Researcher: The target is a DUF4158 domain-containing protein, possibly just one domain of it: MRRTPTISPLKPDQRSFLRRLNQVDGEYLMATGLRDKLAACALVQIGYARRHPVFPHHFVIAAAGEYYLDRIMRAD

The starting binder is a nanobody, numbered sequentially rather than by an antibody scheme: EVQLVESGGGLVQPGGSLRLSCAASGRTSSLRVVGWFRQAPGQEREFVALILWRDGSTDYSDSAKGRFTISRDNAKNTVYLQMNSLKPEDTGVYFCAAPNRSSLDNVYWGQGTQVTVSS

Predicted complex (target, then binder):
């Protein structure tokens, strides 16, 4: 079974940050450096992560981001 | 649940210093981050500083950088905001806050402490 990719594959920094969001299992994670902040912003723009409404630079994985990681881990 | 109580506010002249305290009680083992926010009359609450519990990492608003320092006492569930070089623009009610672990989009807030900077 094959699905059309959405836009483009995530860049390495974006994928790395998304994996970390997935590892905290629904908790918010703070992006602490410029690399992580840029990656997190990109993930929010495509709907893979959401921002905390009060605390700056805190992000949580969204369902679409979980789905993306599940697809690339299965490699099918 | 977590209760947060601020203290240390007061009246100071421009250029002065104050140290605010935020005492946490209740289920404090669930704390992951504590932040300071402030609200001037007629304005929305704005971020000042935060500290992560795990590794002590901090972040500051542009207006706080270089003048304010957030810290915590590892032996106590207390967070401090050292405010130096105070300006009239820093006047407002200062709140500490922590995310509610059971509802991550909700936030525990203290009742606030007044800081007034006036000549």
């Amino acid at each position: 079974m094959r699905r059309t990719p959405t836009i483009s594959p995530l860049k390495p920094d974006q994928r790395s940050f998304l994996r970390r969001l997935n590892q905290v299992d629904g908790e918010y994670l703070m992006a602490t450096g410029l690399r992580d902040k840029l990656a997190a912003c990109a993930l929010v723009q495509i709907g893979y992560a959401r921002r905390h409404p009060v605390f700056p630079h805190h992000f949580v994985i969204a369902a679409a981001g979980e789905y993306y990681l599940d697809r690339i881990m299965r490699a099918d | 649940e977590v209760q947060l109580v601020e203290s240390g506010g007061g009246l100071v002249q421009p250029g002065g210093s104050l140290r605010l305290s935020c005492a946490a009680s209740g289920r404090t083992s669930s704390l992951r981050v504590v932040g300071w926010f402030r609200q001037a009359p007629g304005q929305e609450r704005e971020f000042v500083a935060l500290i992560l519990w795990r590794d002590g990492s901090t972040d500051y608003s542009d207006s706080a950088k270089g003048r304010f320092t957030i810290s915590r006492d590892n032996a106590k569930n207390t967070v401090y905001l050292q405010m130096n070089s105070l300006k009239p623009e820093d006047t407002g009610v200062y709140f500490c806050a922590a995310p509610n672990r059971s509802s991550l989009d909700n936030v525990y807030w203290g009742q606030g402490t007044q800081v007034t900077v006036s000549s």

Where does it sit?

Modeller: Mainly on target loops spanning G26 to T32 and H52 to H58. The binder's CDRs and framework surround target V54, F55 and P56, CDR2 covers target M30, and CDR3 reaches target E27 and Y28. All structures and outcomes here are computed, not measured. Each variant is compared with the reference, the best design so far.

Researcher: V33 in CDR1 touches target F55, and V107 in CDR3 touches target V54 and F55. How do V33F and V107A affect the favourability of binding?

Modeller: It is predicted to fall sharply, with no reliable placement of the binder. One side chain grows and the other shrinks, so crowding or lost cover around target F55 could be responsible.

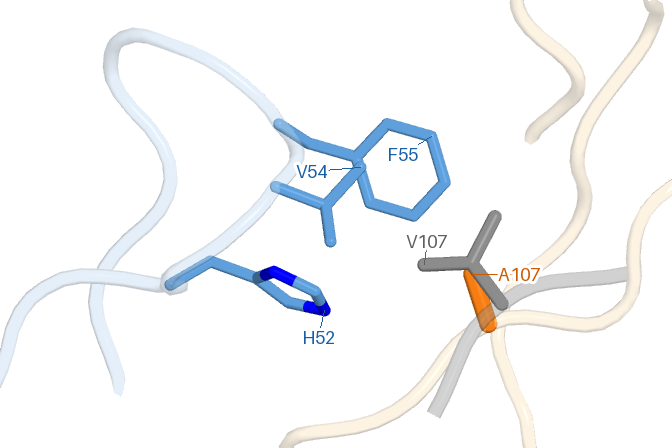
V107A beside target H52, V54 and F55, with the old side chain gray, the new one orange and target residues blue. Each close-up shows one of several predicted models, with close polar atoms joined by dashes; only those that persist from model to model count as bonds in the text.

Researcher: R32 in CDR1 grazes target E27, and A98 in CDR3 grazes target F55. Suppose I say R32L with A98P impairs recognition. True?

Modeller: True, and severely, in the prediction. No trustworthy complex emerges. Leucine removes a positive charge near an acid, and proline may distort the base of CDR3.

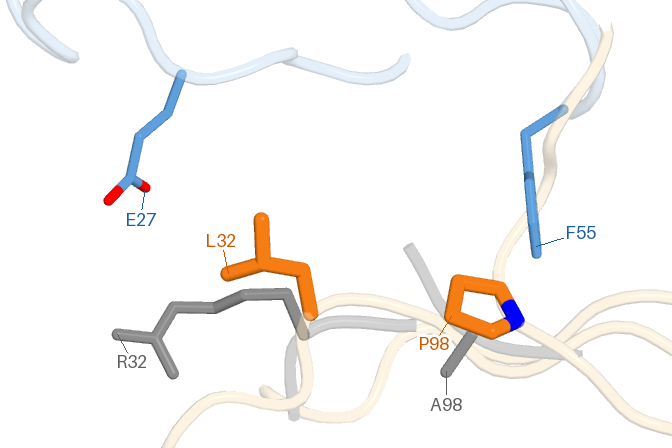
R32L and A98P near target E27 and F55, overlaid on the reference pose.

Researcher: A97 and P99 in CDR3 both rest against target F55. Would you expect A97F with P99D to help engagement?

Modeller: No, they should hinder it greatly, and the docking becomes uncertain. Added bulk and a charge probably suit this tight, nonpolar spot poorly.

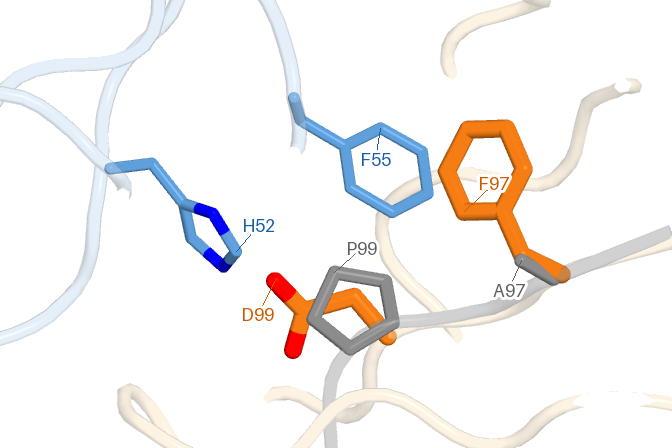
A97F and P99D near target H52 and F55, overlaid on the reference pose.

Researcher: In CDR3, P99 touches target F55, N100 has no lasting contact, and L104 lies against target E27 and Y28 with a backbone hydrogen bond to H52. What do P99A, N100K and L104E do to binding?

Modeller: Predicted favourability rises, making this the reference. A99 keeps target F55, K100 makes no steady contact, and E104 only skims target Y28. Binder D59 and A97 also lose contacts, so the contacts don't explain the gain.

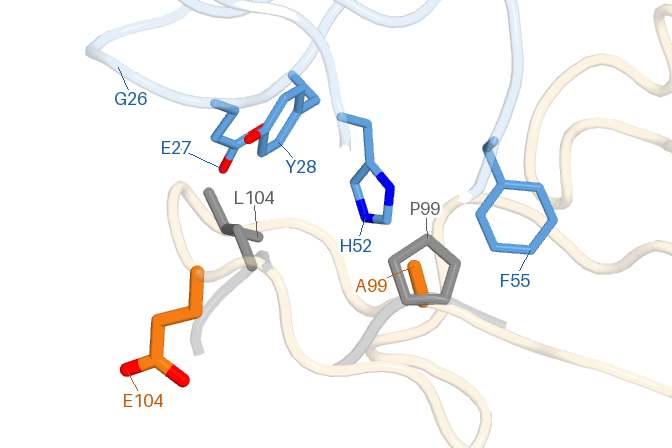
P99A and L104E with target G26, E27, Y28, H52 and F55.

Researcher: In CDR2, L50 touches target M30, F55 and P56, while S57 grazes M30. Is it true that L50M with S57I harms recognition?

Modeller: No, predicted recognition improves, and both carry forward. M50 adds target H58 and I57 settles against target T32, though binder R32 leaves target Y28. Broader nonpolar contact may explain it, but neither replacement is isolated.

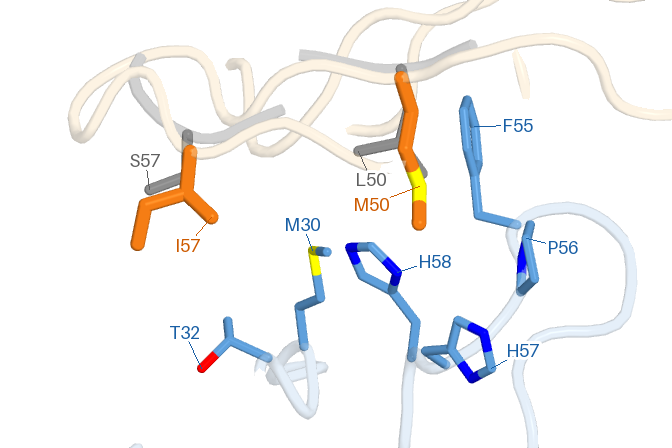
L50M and S57I with target M30, T32, F55, P56 and H58.

Researcher: L52 in CDR2 covers target M30, and S102 in CDR3 forms a backbone-to-backbone hydrogen bond with target Y28. Should L52T with S102A help?

Modeller: No, modelled engagement is much poorer. T52 keeps target M30, and A102 touches target Y28 and V60 without that bond. Binder D105 and V107 lose target P53 and F55 respectively, suggesting that CDR3 shifts.

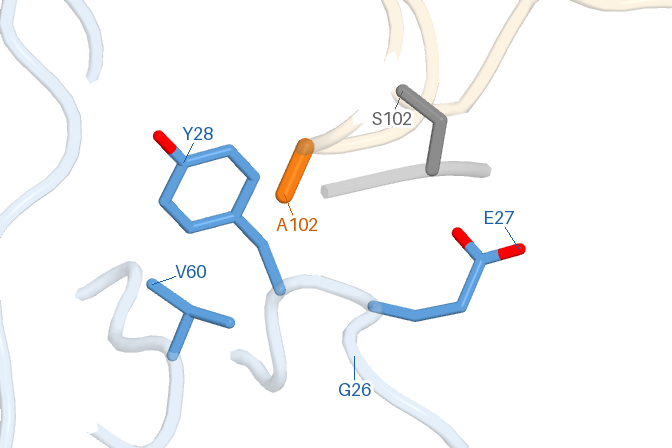
S102A with target G26, E27, Y28 and V60.

Researcher: V33 now touches target F55 and H58, S102 bonds to target Y28, and E104 skims target Y28 and H52. How does binding respond to V33F, S102N and E104Y?

Modeller: Its predicted favourability plunges, and the binder finds no dependable position. V33F recurs, hinting at too little room for a ring, though it never appears alone.

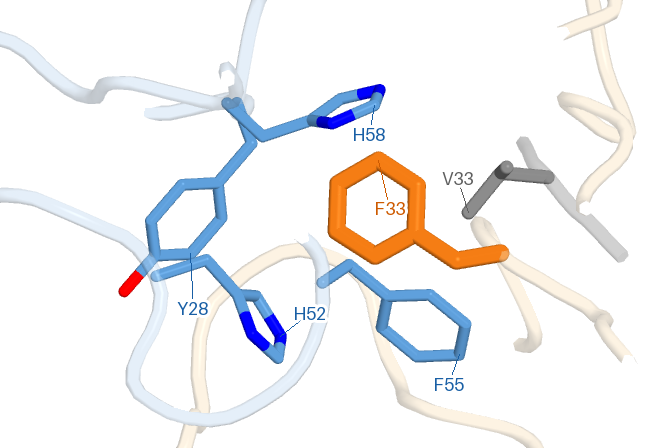
V33F with target Y28, H52, F55 and H58.

Researcher: I57 touches target T32, and S103 in CDR3 brushes target G26, E27, Y28 and R50. My claim is that I57V with S103I impairs recognition.

Modeller: The prediction agrees. V57 only grazes target M30 and T32. I103 gains a backbone bond to target G26 and packing nearby, and binder R101 bonds to target Y28, but binder S102 and D105 lose their bonds to it. The rearrangement apparently costs more than it returns.

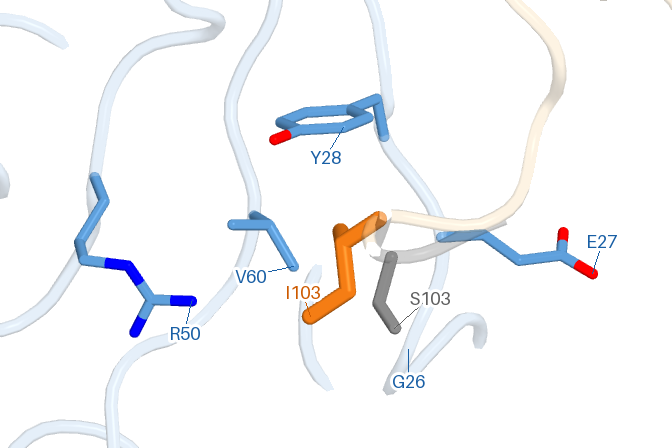
S103I with target G26, E27, Y28, R50 and V60.

Researcher: L52 covers target M30, and R101 in CDR3 skims target E27. Would L52Y with R101K aid engagement?

Modeller: No, they should weaken it considerably. Both keep their contacts, but binder V33 loses target H58 and binder S102 its bond to target Y28. The larger tyrosine may nudge the binder out of place.

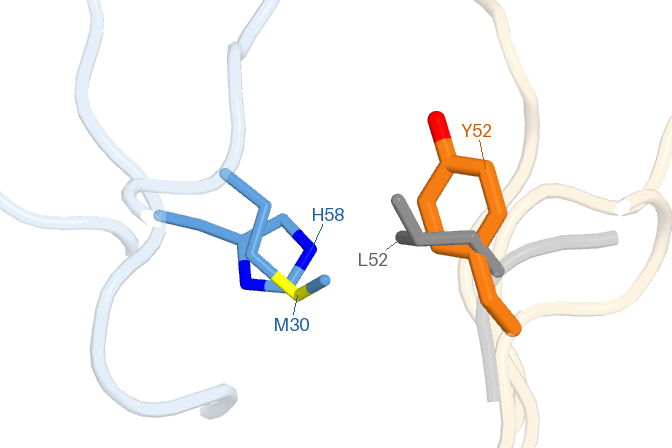
L52Y with target M30 and H58.

Researcher: L52 and D59 in CDR2 touch target M30, with D59 also salt-bridged to target K37. D105 in CDR3 hydrogen-bonds to target Y28 and touches P53. What happens to favourability with L52R, D59S and D105S?

Modeller: It drops steeply in the prediction. R52 and S59 merely brush target M30 and its surroundings, S105 disengages, and the S102 bond goes. Losing nonpolar cover and polar links together probably loosens both loops.

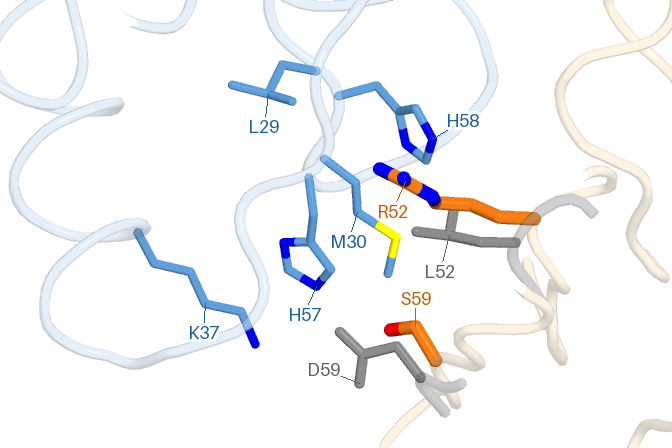
L52R and D59S with target L29, M30, K37, H57 and H58.

Researcher: G35 in CDR1 just reaches target F55, while S102 and D105 bond to target Y28. True or false: G35R, S102D and D105G impair recognition?

Modeller: True, predicted recognition is far poorer, with no convincing arrangement. Arginine may not fit beside target F55, and glycine at 105 has no side chain to offer target Y28.

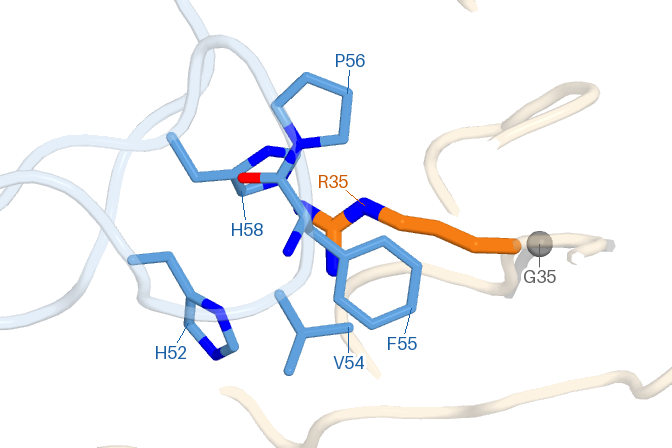
G35R near target H52, V54, F55, P56 and H58, overlaid on the reference pose.

Researcher: With G35 beside target F55 and D105 against target Y28 and P53, would you expect G35M and D105E to help?

Modeller: No, they should hinder engagement badly, and the placement is unreliable. Glutamate keeps the charge, so its extra length or methionine's bulk is the likelier problem.

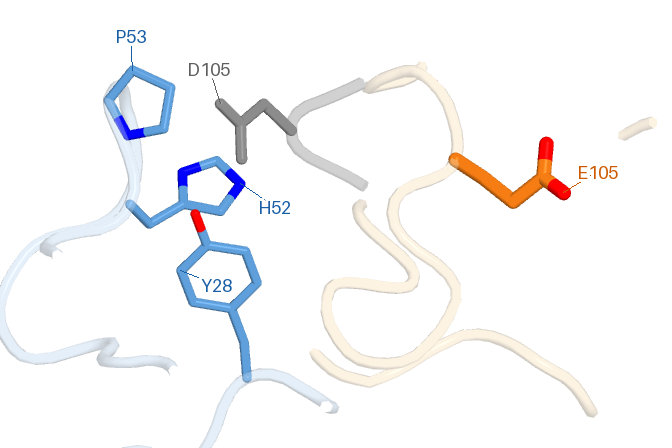
D105E near target Y28, H52 and P53, overlaid on the reference pose.

Researcher: G35 borders target F55, D59 meets target M30 and K37, and S103 brushes the target's G26 loop. How do G35L, D59W and S103Y affect binding?

Modeller: Computed favourability falls a long way, without a credible complex. All three add bulk and tryptophan cannot form the salt bridge, so several causes are plausible.

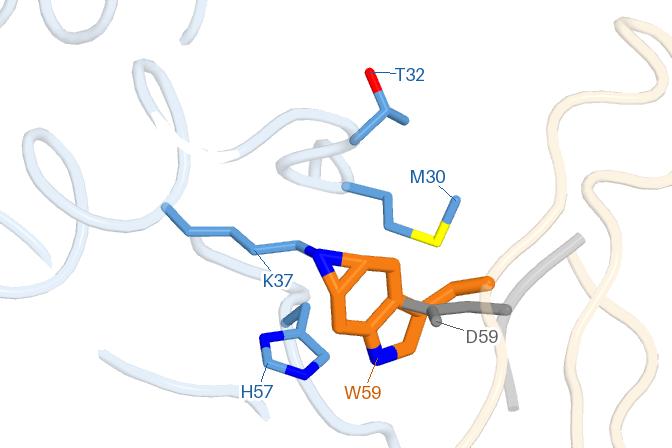
D59W with target M30, T32, K37 and H57.

Researcher: V33 touches target F55 and H58, G35 grazes target F55, and I57 meets target T32. Am I right that V33I, G35N and I57L impair recognition?

Modeller: Yes, strongly, by prediction, and the binding position is again unresolved. The other replacements are conservative, so I suspect position 35 lacks space for a side chain.

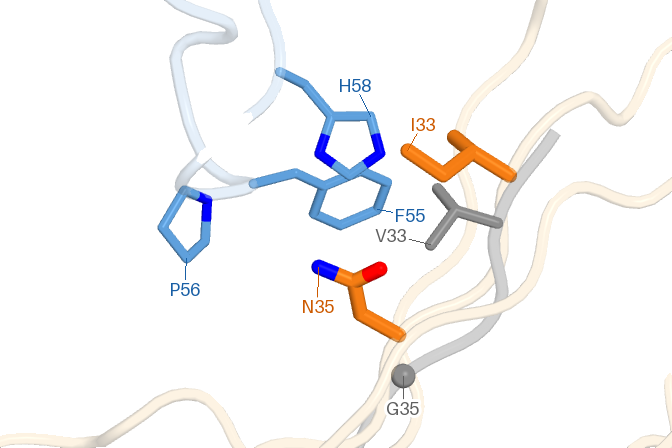
V33I and G35N with target F55, P56 and H58.

Researcher: M50 touches target M30, F55, P56 and H58, and A99 touches target F55. Should M50L with A99M help engagement?

Modeller: Yes, they should, and this becomes the reference. L50 keeps only target M30 and P56, while M99 spans target Y28, H52, F55 and H58. Binder D105 gains a backbone bond to target H52, though binder D59 loses its salt bridge. Flexible methionine plausibly fills the space among those rings, although its effect isn't isolated.

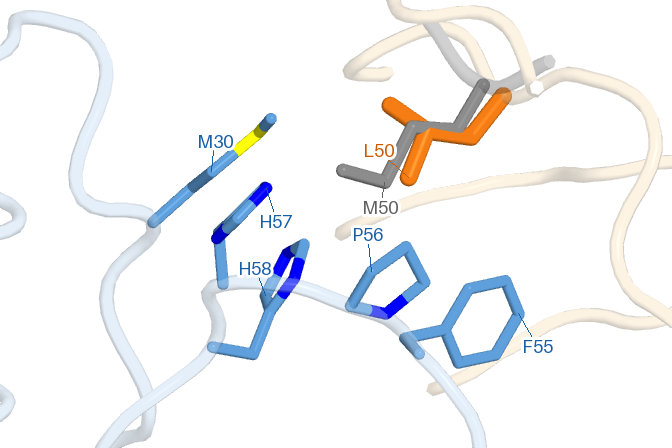
M50L with target M30, F55, P56, H57 and H58.

Researcher: S103 brushes the target's G26 loop, R50 and V60, and V107 touches target V54 and F55. Which way does favourability move with S103N and V107F?

Modeller: Far down, in the prediction. N103 disengages and F107 trades target F55 for H52. Binder R32 gains a salt bridge to target E27, but the I57 contact and the backbone bonds of S102 and D105 vanish. The ring may displace CDR3.

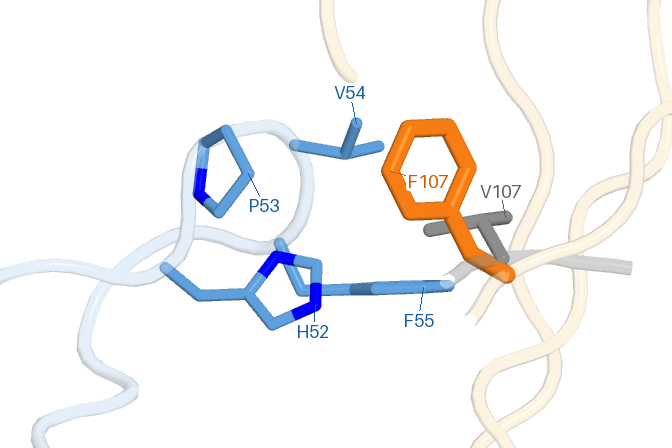
V107F with target H52, P53, V54 and F55.

Researcher: V33 touches target F55 and H58, and D105 engages target Y28, H52 and P53. Is it true that V33W with D105W impairs recognition?

Modeller: True, the predicted loss is large and no pose is dependable. Tryptophan probably crowds these compact sites, and it cannot accept hydrogen bonds as aspartate's side chain does.

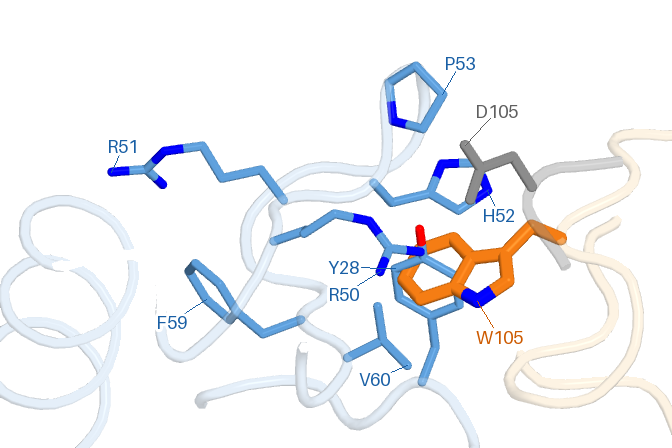
D105W near target Y28, R50, H52 and P53, overlaid on the reference pose.

Researcher: Which design is best overall?

Modeller: The one carrying S57I, P99M, N100K and L104E, with L50 restored. Its modelled interface is confident, and its predicted binding is far better than the start's: EVQLVESGGGLVQPGGSLRLSCAASGRTSSLRVVGWFRQAPGQEREFVALILWRDGITDYSDSAKGRFTISRDNAKNTVYLQMNSLKPEDTGVYFCAAMKRSSEDNVYWGQGTQVTVSS

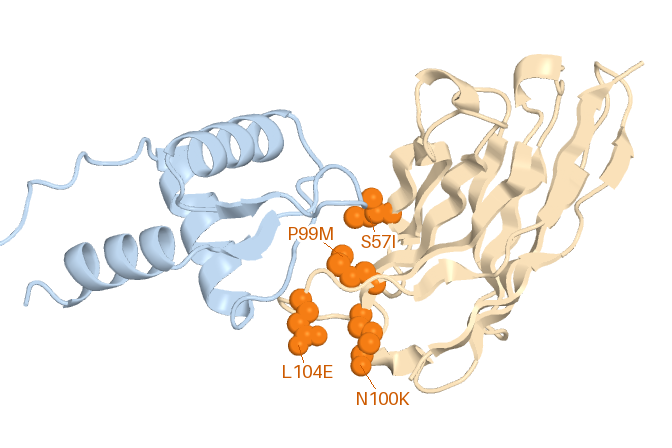
The final complex, with the target pale blue, the binder pale orange and changed side chains as orange spheres.

Researcher: What does this target want from a binder?

Modeller: The predictions favor a close nonpolar fit around target V54, F55 and P56, supplied by binder V33, F37, F47, L50, V107 and W109, with flexible M99 reaching among the neighbouring rings. They favor aliphatic L52 over target M30, with D59 alongside, and I57 against target T32. Target Y28 takes hydrogen bonds from binder R32, the S102 backbone and the short acid D105.

They disfavor variants with any side chain at binder position 35, larger residues at 33, rings at 97 or 107, or replacements of L52, S102, D105 or the small S103. Every variant combines replacements, so these preferences remain inferences.